# Tuning a nanobody against ribosomal protein bS6

The binder covers a patch of β-strands and nearby loops on the small ribosomal subunit protein bS6 from Candidatus Cloacimonadota, where hydrophobic and aromatic side chains lie among charged ones. All structures and outcomes here come from computation, and no affinity has been measured.

Target sequence: MENKTERNAMKKFYESMIIIKPLSEEETNQTIETVKNFLTEREAEIDNVNVWGLRRLAYEIEKQADGYYVILYFTLEPNHIKALENFYRLNENIIRFNVIKKDKK

Starting nanobody (VHH): QVQLQESGGGLVQPGGSLRLSCAASGFTGSFAIMGWFRQAPGKEREFVAASVGGGLLTNYADSVKGRFTISTDNAKNTVYLQMNSLNSGDTAVYYCAAATSFTLNLDRRGNYDYWGQGTQVTVSS

Predicted structure:
Amino acid sequence: MENKTERNAMKKFYESMIIIKPLSEEETNQTIETVKNFLTEREAEIDNVNVWGLRRLAYEIEKQADGYYVILYFTLEPNHIKALENFYRLNENIIRFNVIKKDKK
Amino acid sequence: QVQLQESGGGLVQPGGSLRLSCAASGFTGSFAIMGWFRQAPGKEREFVAASVGGGLLTNYADSVKGRFTISTDNAKNTVYLQMNSLNSGDTAVYYCAAATSFTLNLDRRGNYDYWGQGTQVTVSS
Repeated sequence: MENKTERNAMKKFYESMIIIKPLSEEETNQTIETVKNFLTEREAEIDNVNVWGLRRLAYEIEKQADGYYVILYFTLEPNHIKALENFYRLNENIIRFNVIKKDKK
Repeated sequence: QVQLQESGGGLVQPGGSLRLSCAASGFTGSFAIMGWFRQAPGKEREFVAASVGGGLLTNYADSVKGRFTISTDNAKNTVYLQMNSLNSGDTAVYYCAAATSFTLNLDRRGNYDYWGQGTQVTVSS
């Protein structure tokens, strides 16, 4: 059964917050770099990476009282979002995350 | 068209409690931030509380810490404000606000894209 409308996969704009557990500066930067590489390997365009840094959590997560907050701004084909979320979930250094789809840049 | 609608305001005695709700309509995504501001007579609108990323980070004005709790029902695009131990200084119109982008300056009104019409909370002895 063929779809009458064929459209190129369209990239959408996303903002994603990740919380990294407290680690060394080198390990933190490496974690950020692996996320960026995951995105670029899927043809994402990363507009910005905004480091909010270490902050006290509202409640403990995985026995951490603090978390290292990073906001990524990127375009990505929507069909890669589930894979991104699974990638976040499997990364032992990322304790929490959110992905916000933007209707406009 | 995005609309924010507050409810739950009213008259309450000192020491009492109220729970405010704010439901969003006309928006199919998730907001990056939902929060509350208030404006007392003769004063500027001031920050009360915000929930970032559906509760990943919460922040409170010093005057309400320990007495107020912000929470969200992300499936309904709804934010709540539980207000306990109310005093006359809490009398104000309370406004719901929402932002579509993450930002650190949660207390800046200019960072919020949508606003409700407000609900009156009056604490009278």

Numbering is sequential along each chain and follows no antibody scheme. The nanobody's CDR2 initially meets target M17, I19, Y69 and R96 to N98, while CDR3 reaches target E15, M17, W52, R55, I71, I100 and K102. Each variant changes one binder residue in the baseline, the best design so far.

## 1. Position 54 in CDR2

Changing G to R at position 54 is predicted to weaken binding. The glycine only grazes target N98, and the arginine variant cannot be placed reliably. The loop may need glycine's small size or backbone freedom.

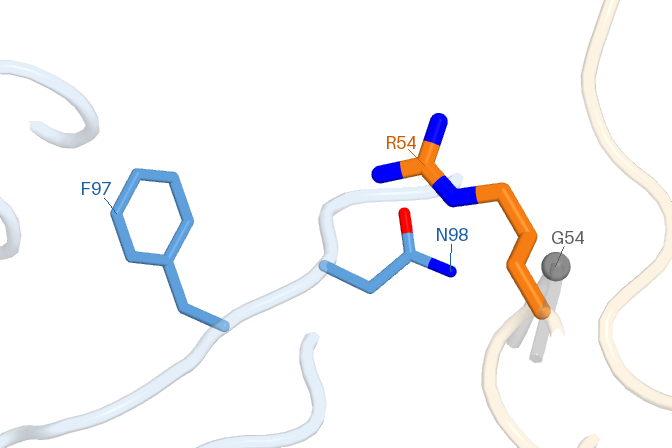
The G to R change at position 54 near target F97 and N98, with the old side chain gray, the new one orange and target residues blue. Here and below, any dashes link polar atoms that lie close in one sampled model; the description keeps to bonds found in a majority of the models.

## 2. Position 102 in CDR3

F to N at position 102 is predicted to be severely damaging. The phenylalanine nestles among target E15, M17, W52, I71 and I100, and its backbone hydrogen-bonds to E15. Asparagine yields no dependable model of the complex, probably because a small polar amide cannot fill this largely hydrophobic pocket.

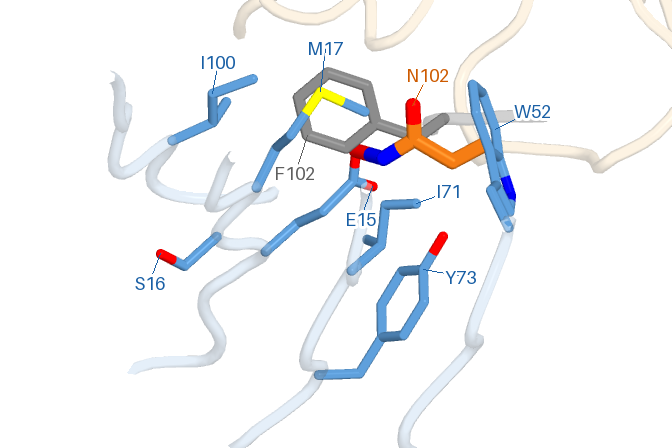
F to N at position 102, with target E15, M17, W52, I71 and I100.

## 3. Position 103 in CDR3

The change from T to H at position 103 outperforms the baseline in silico. Both residues merely brush target W52, and binder L104 loses its contact with target R55, so the contacts do not explain the gain. H103 is carried forward.

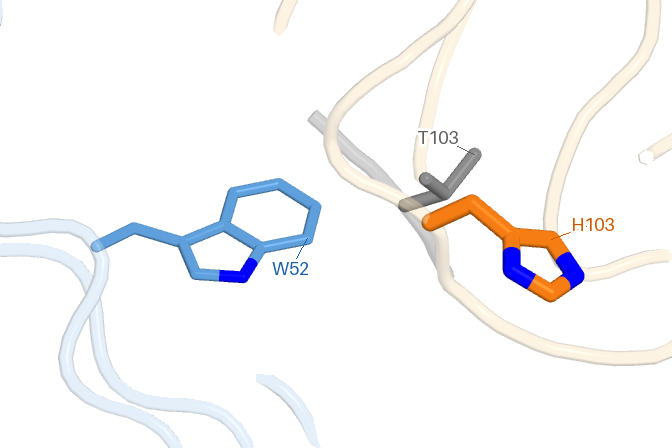
T to H at position 103, beside target W52.

## 4. Position 102 in CDR3

With F to H at position 102, the variant scores far below the baseline. Histidine keeps the ring's neighbors and adds hydrogen bonds to target E15 and N98, while binder L56 loses touch with target M17 and F97. As with asparagine, polarity seems a poor substitute for hydrophobic bulk, even with new hydrogen bonds.

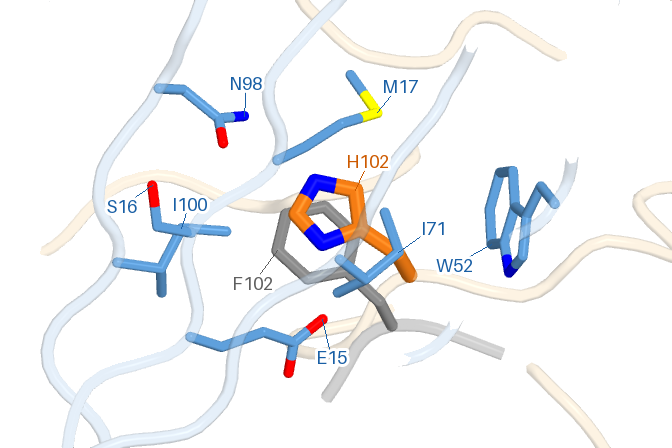
F to H at position 102, with target E15, M17, W52, I71, N98 and I100.

## 5. Position 104 in CDR3

L to E at position 104 is predicted to strengthen binding. Leucine rests against target W52. Glutamate preserves that contact and also reaches target R55, forming a salt bridge that plausibly accounts for the gain. E104 joins H103 in the baseline.

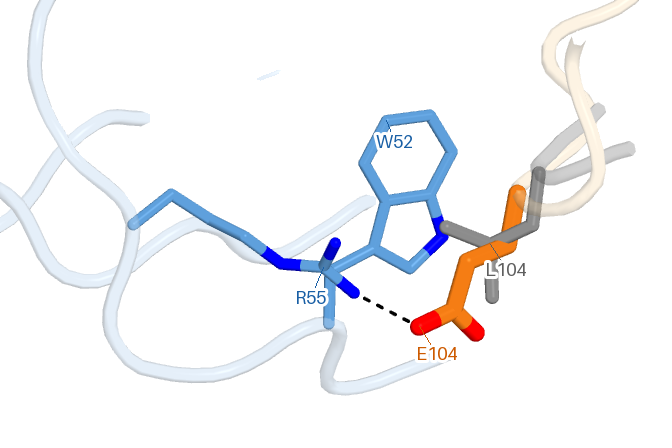
L to E at position 104, with target W52 and R55.

## 6. Position 57 in CDR2

L to I at position 57 is expected to hurt badly. The binder's leucine lies against target W52 and Y69, whereas the isoleucine variant has no trustworthy pose. The two are equally large and similarly hydrophobic, so isoleucine's branch next to the backbone may be the obstacle.

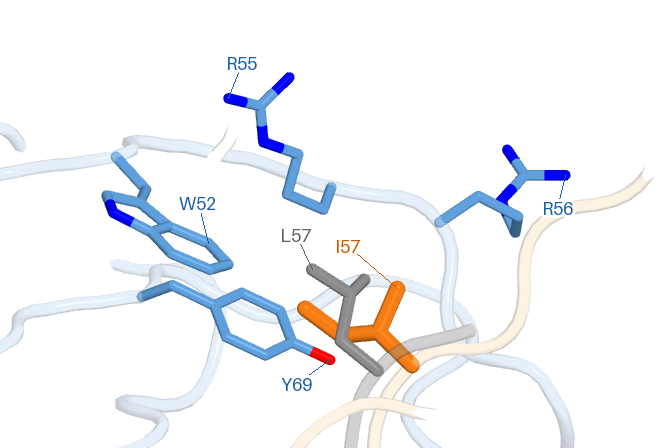
I in place of L at position 57, near target W52, R55, R56 and Y69.

## 7. Position 57 in CDR2

The variant with L to T at position 57 also underperforms heavily in silico. Its placement is too uncertain to show what replaces leucine's contacts with target W52 and Y69. Threonine shares isoleucine's β-branching and is smaller and more polar, which supports a preference for leucine's shape.

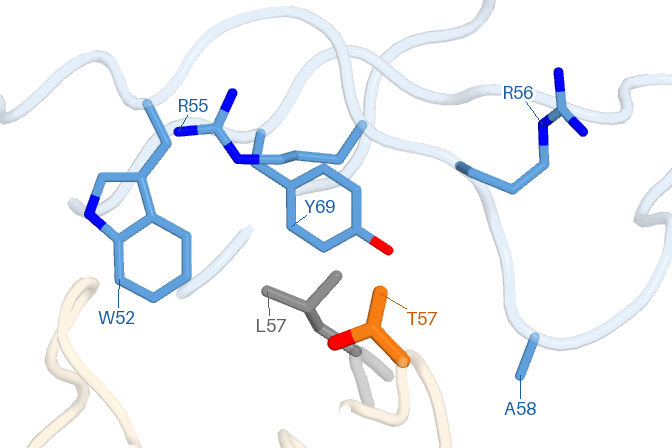
L to T at position 57, near target W52, R55, R56, A58 and Y69.

## 8. Position 56 in CDR2

L to Y at position 56 is predicted to be damaging. Leucine contacts target M17, I19, R96, F97 and N98, with a backbone hydrogen bond to Y69. Tyrosine gives up F97 and N98 but reaches Y59 and forms a backbone-to-backbone hydrogen bond with target A58. The additions apparently do not repay the lost packing.

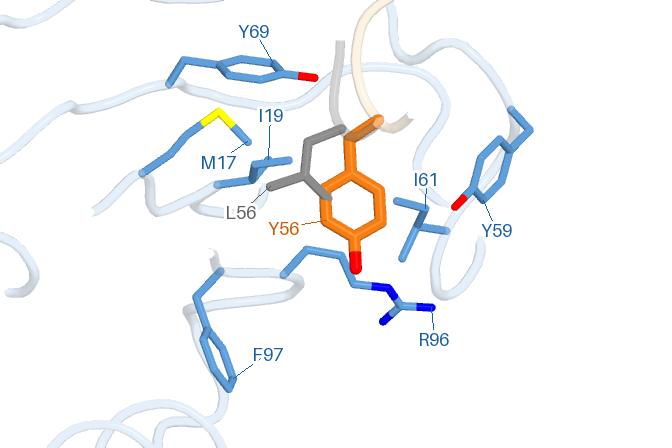
L to Y at position 56, among target M17, I19, Y59, Y69, R96 and F97.

## 9. Position 104 in CDR3

Changing E to P at position 104 is predicted to weaken binding sharply. Proline still touches target W52, but the packing and salt bridge with R55 vanish. This again suggests that the charge pair matters, although proline may also strain the loop.

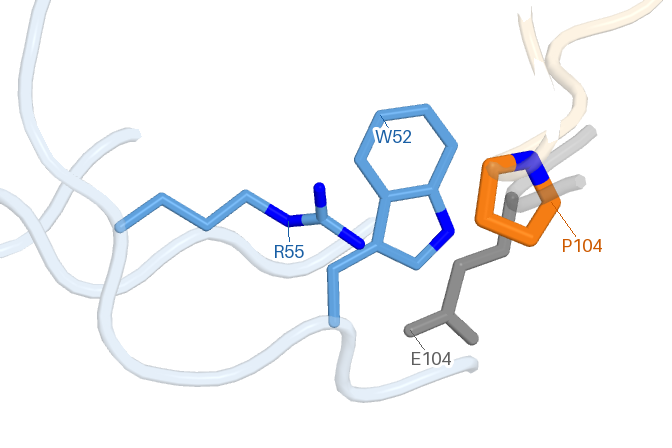
E to P at position 104, with target W52 and R55.

## 10. Position 30 in CDR1

S to T at position 30 is predicted to be tolerated, with no clear gain. Either residue only skims target I100, so the extra methyl group probably has little to engage. The baseline keeps S30.

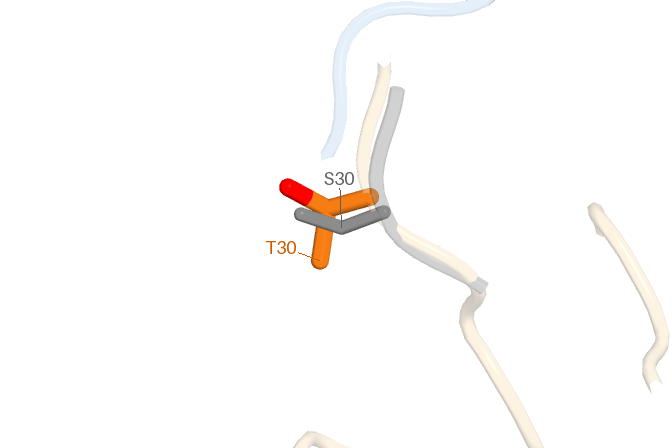
S to T at position 30, with no target residue close enough to be drawn.

## 11. Position 103 in CDR3

With H to F at position 103, the variant scores about level with the baseline. Both rings make only glancing contact with target W52, suggesting that histidine's polar atoms are not essential. H103 stays.

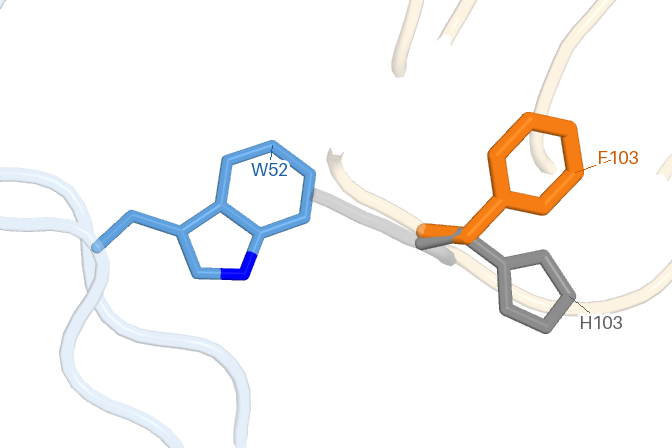
H to F at position 103, beside target W52.

## 12. Position 101 in CDR3

S to V at position 101 is expected to hurt greatly. Serine hydrogen-bonds to target E15 and K102, and the valine variant finds no convincing position on the target. Valine lacks the hydroxyl, which can donate a hydrogen bond to a carboxylate and accept one from a lysine.

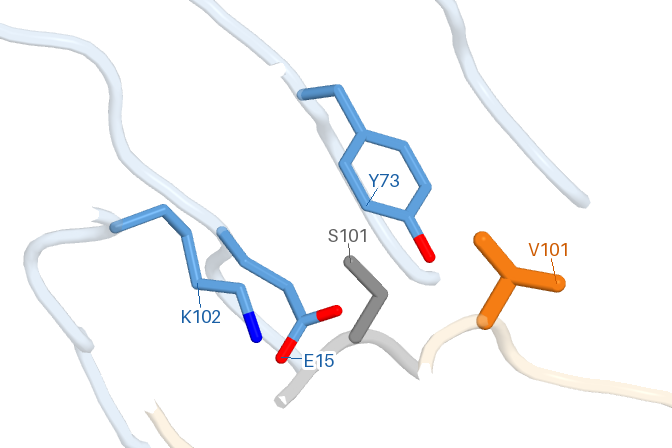
S to V at position 101, near target E15, Y73 and K102.

## 13. Position 56 in CDR2

The change from L to I at position 56 scores far below the baseline. Isoleucine retains target I19 and R96 but loses M17, F97, N98 and the backbone hydrogen bond to Y69. Binder T58 gains a contact with target A58, which seems too little to compensate.

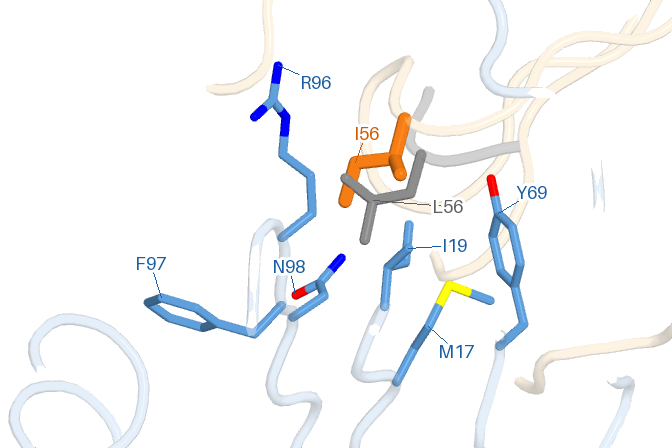
L to I at position 56, with target M17, I19, Y69, R96, F97 and N98.

## 14. Position 101 in CDR3

S to R at position 101 is predicted to be highly damaging. Arginine forms a salt bridge with target E15, and binder S30 now meets target I100, but the link to target K102 disappears. Taken with valine, this suggests that the site needs a small residue able to bond to both charges.

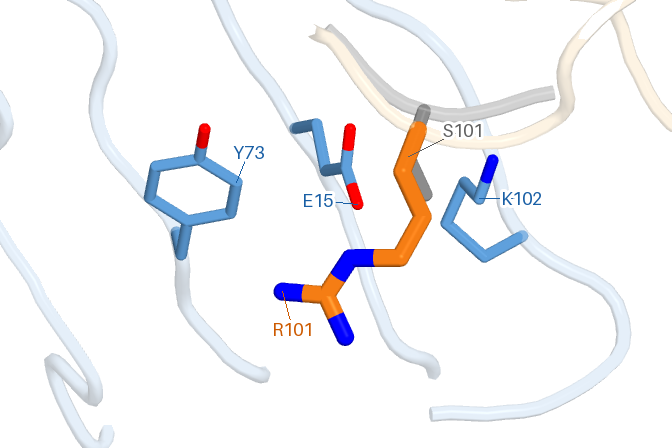
S to R at position 101, near target E15, Y73 and K102.

## 15. Position 56 in CDR2

L to P at position 56 is predicted to be advantageous. Proline leaves leucine's site around target M17, I19 and R96 for the target loop bearing L57, Y59 and I61, and its backbone hydrogen-bonds to that of A58. Binder G54 gains a backbone hydrogen bond to target R96, and the binder's own L57 now contacts target R55.

Tyrosine also reached A58 and Y59, so the benefit probably comes from the wider rearrangement, which proline's rigid ring may stabilize. P56 enters the baseline.

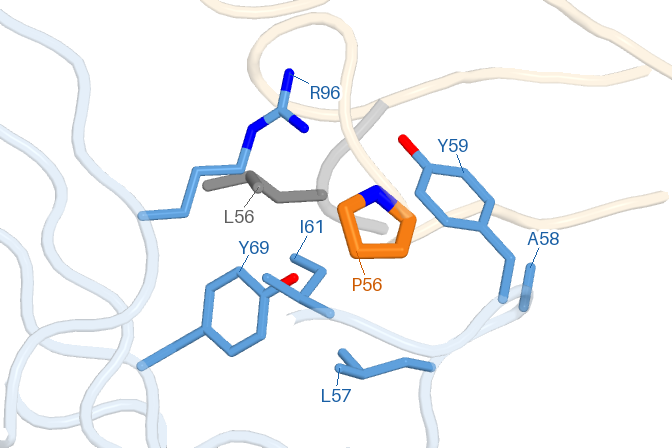
L to P at position 56, with the old binder laid onto the new pose, near target L57, A58, Y59, I61, Y69 and R96.

## 16. Position 56 in CDR2

P to F at position 56 underperforms the baseline by a wide margin in silico. Phenylalanine returns to target M17, I19 and R96 and restores the backbone hydrogen bond to Y69. Proline's loop contacts disappear, along with those just gained by binder G54 and L57, supporting the idea that they depend on one loop shape.

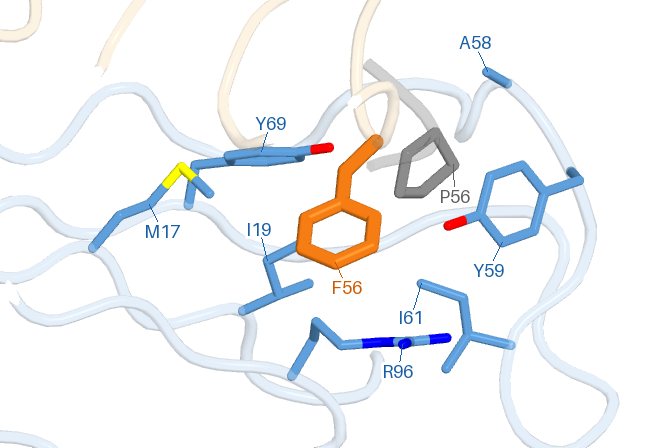
P to F at position 56, with target M17, I19, A58, Y59, I61, Y69 and R96.

## What the target favors

The best design combines T to H at position 103, L to E at position 104 and L to P at position 56. It scores far above the starting nanobody, and its interface is modelled with confidence.

Final sequence: QVQLQESGGGLVQPGGSLRLSCAASGFTGSFAIMGWFRQAPGKEREFVAASVGGGPLTNYADSVKGRFTISTDNAKNTVYLQMNSLNSGDTAVYYCAAATSFHENLDRRGNYDYWGQGTQVTVSS

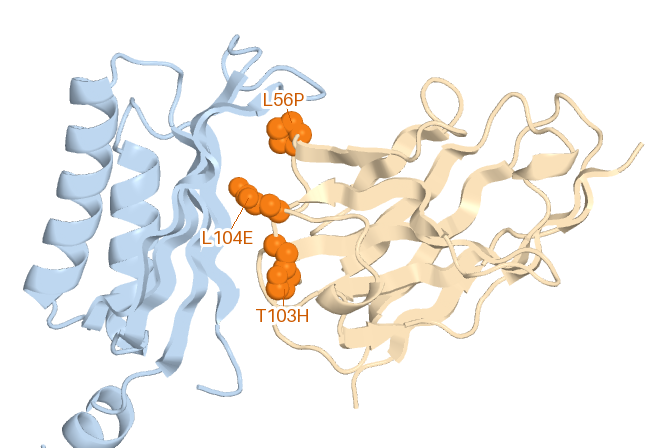
The final complex, with the target pale blue, the binder pale orange and side chains that differ from the start as orange spheres.

In CDR3, the predictions favor a hydrophobic ring at position 102, filling the pocket lined by target M17, W52, I71 and I100. They also favor a small hydroxyl at 101, linking target E15 and K102, and a negative charge at 104, facing target R55. Position 103 accepts histidine or phenylalanine, and position 30 in CDR1 takes serine or threonine.

In CDR2, they favor proline at 56 against the target loop from L57 to I61, and leucine at 57 against target W52, R55 and Y69. The backbones of binder G53 and G54 add hydrogen bonds to target N98 and R96.

The predictions argue against polar residues at 102, valine or arginine at 101, proline at 104, arginine at 54, β-branching at 56 or 57, and aromatic rings at 56. A new hydrogen bond or salt bridge appears most useful when the existing fit survives.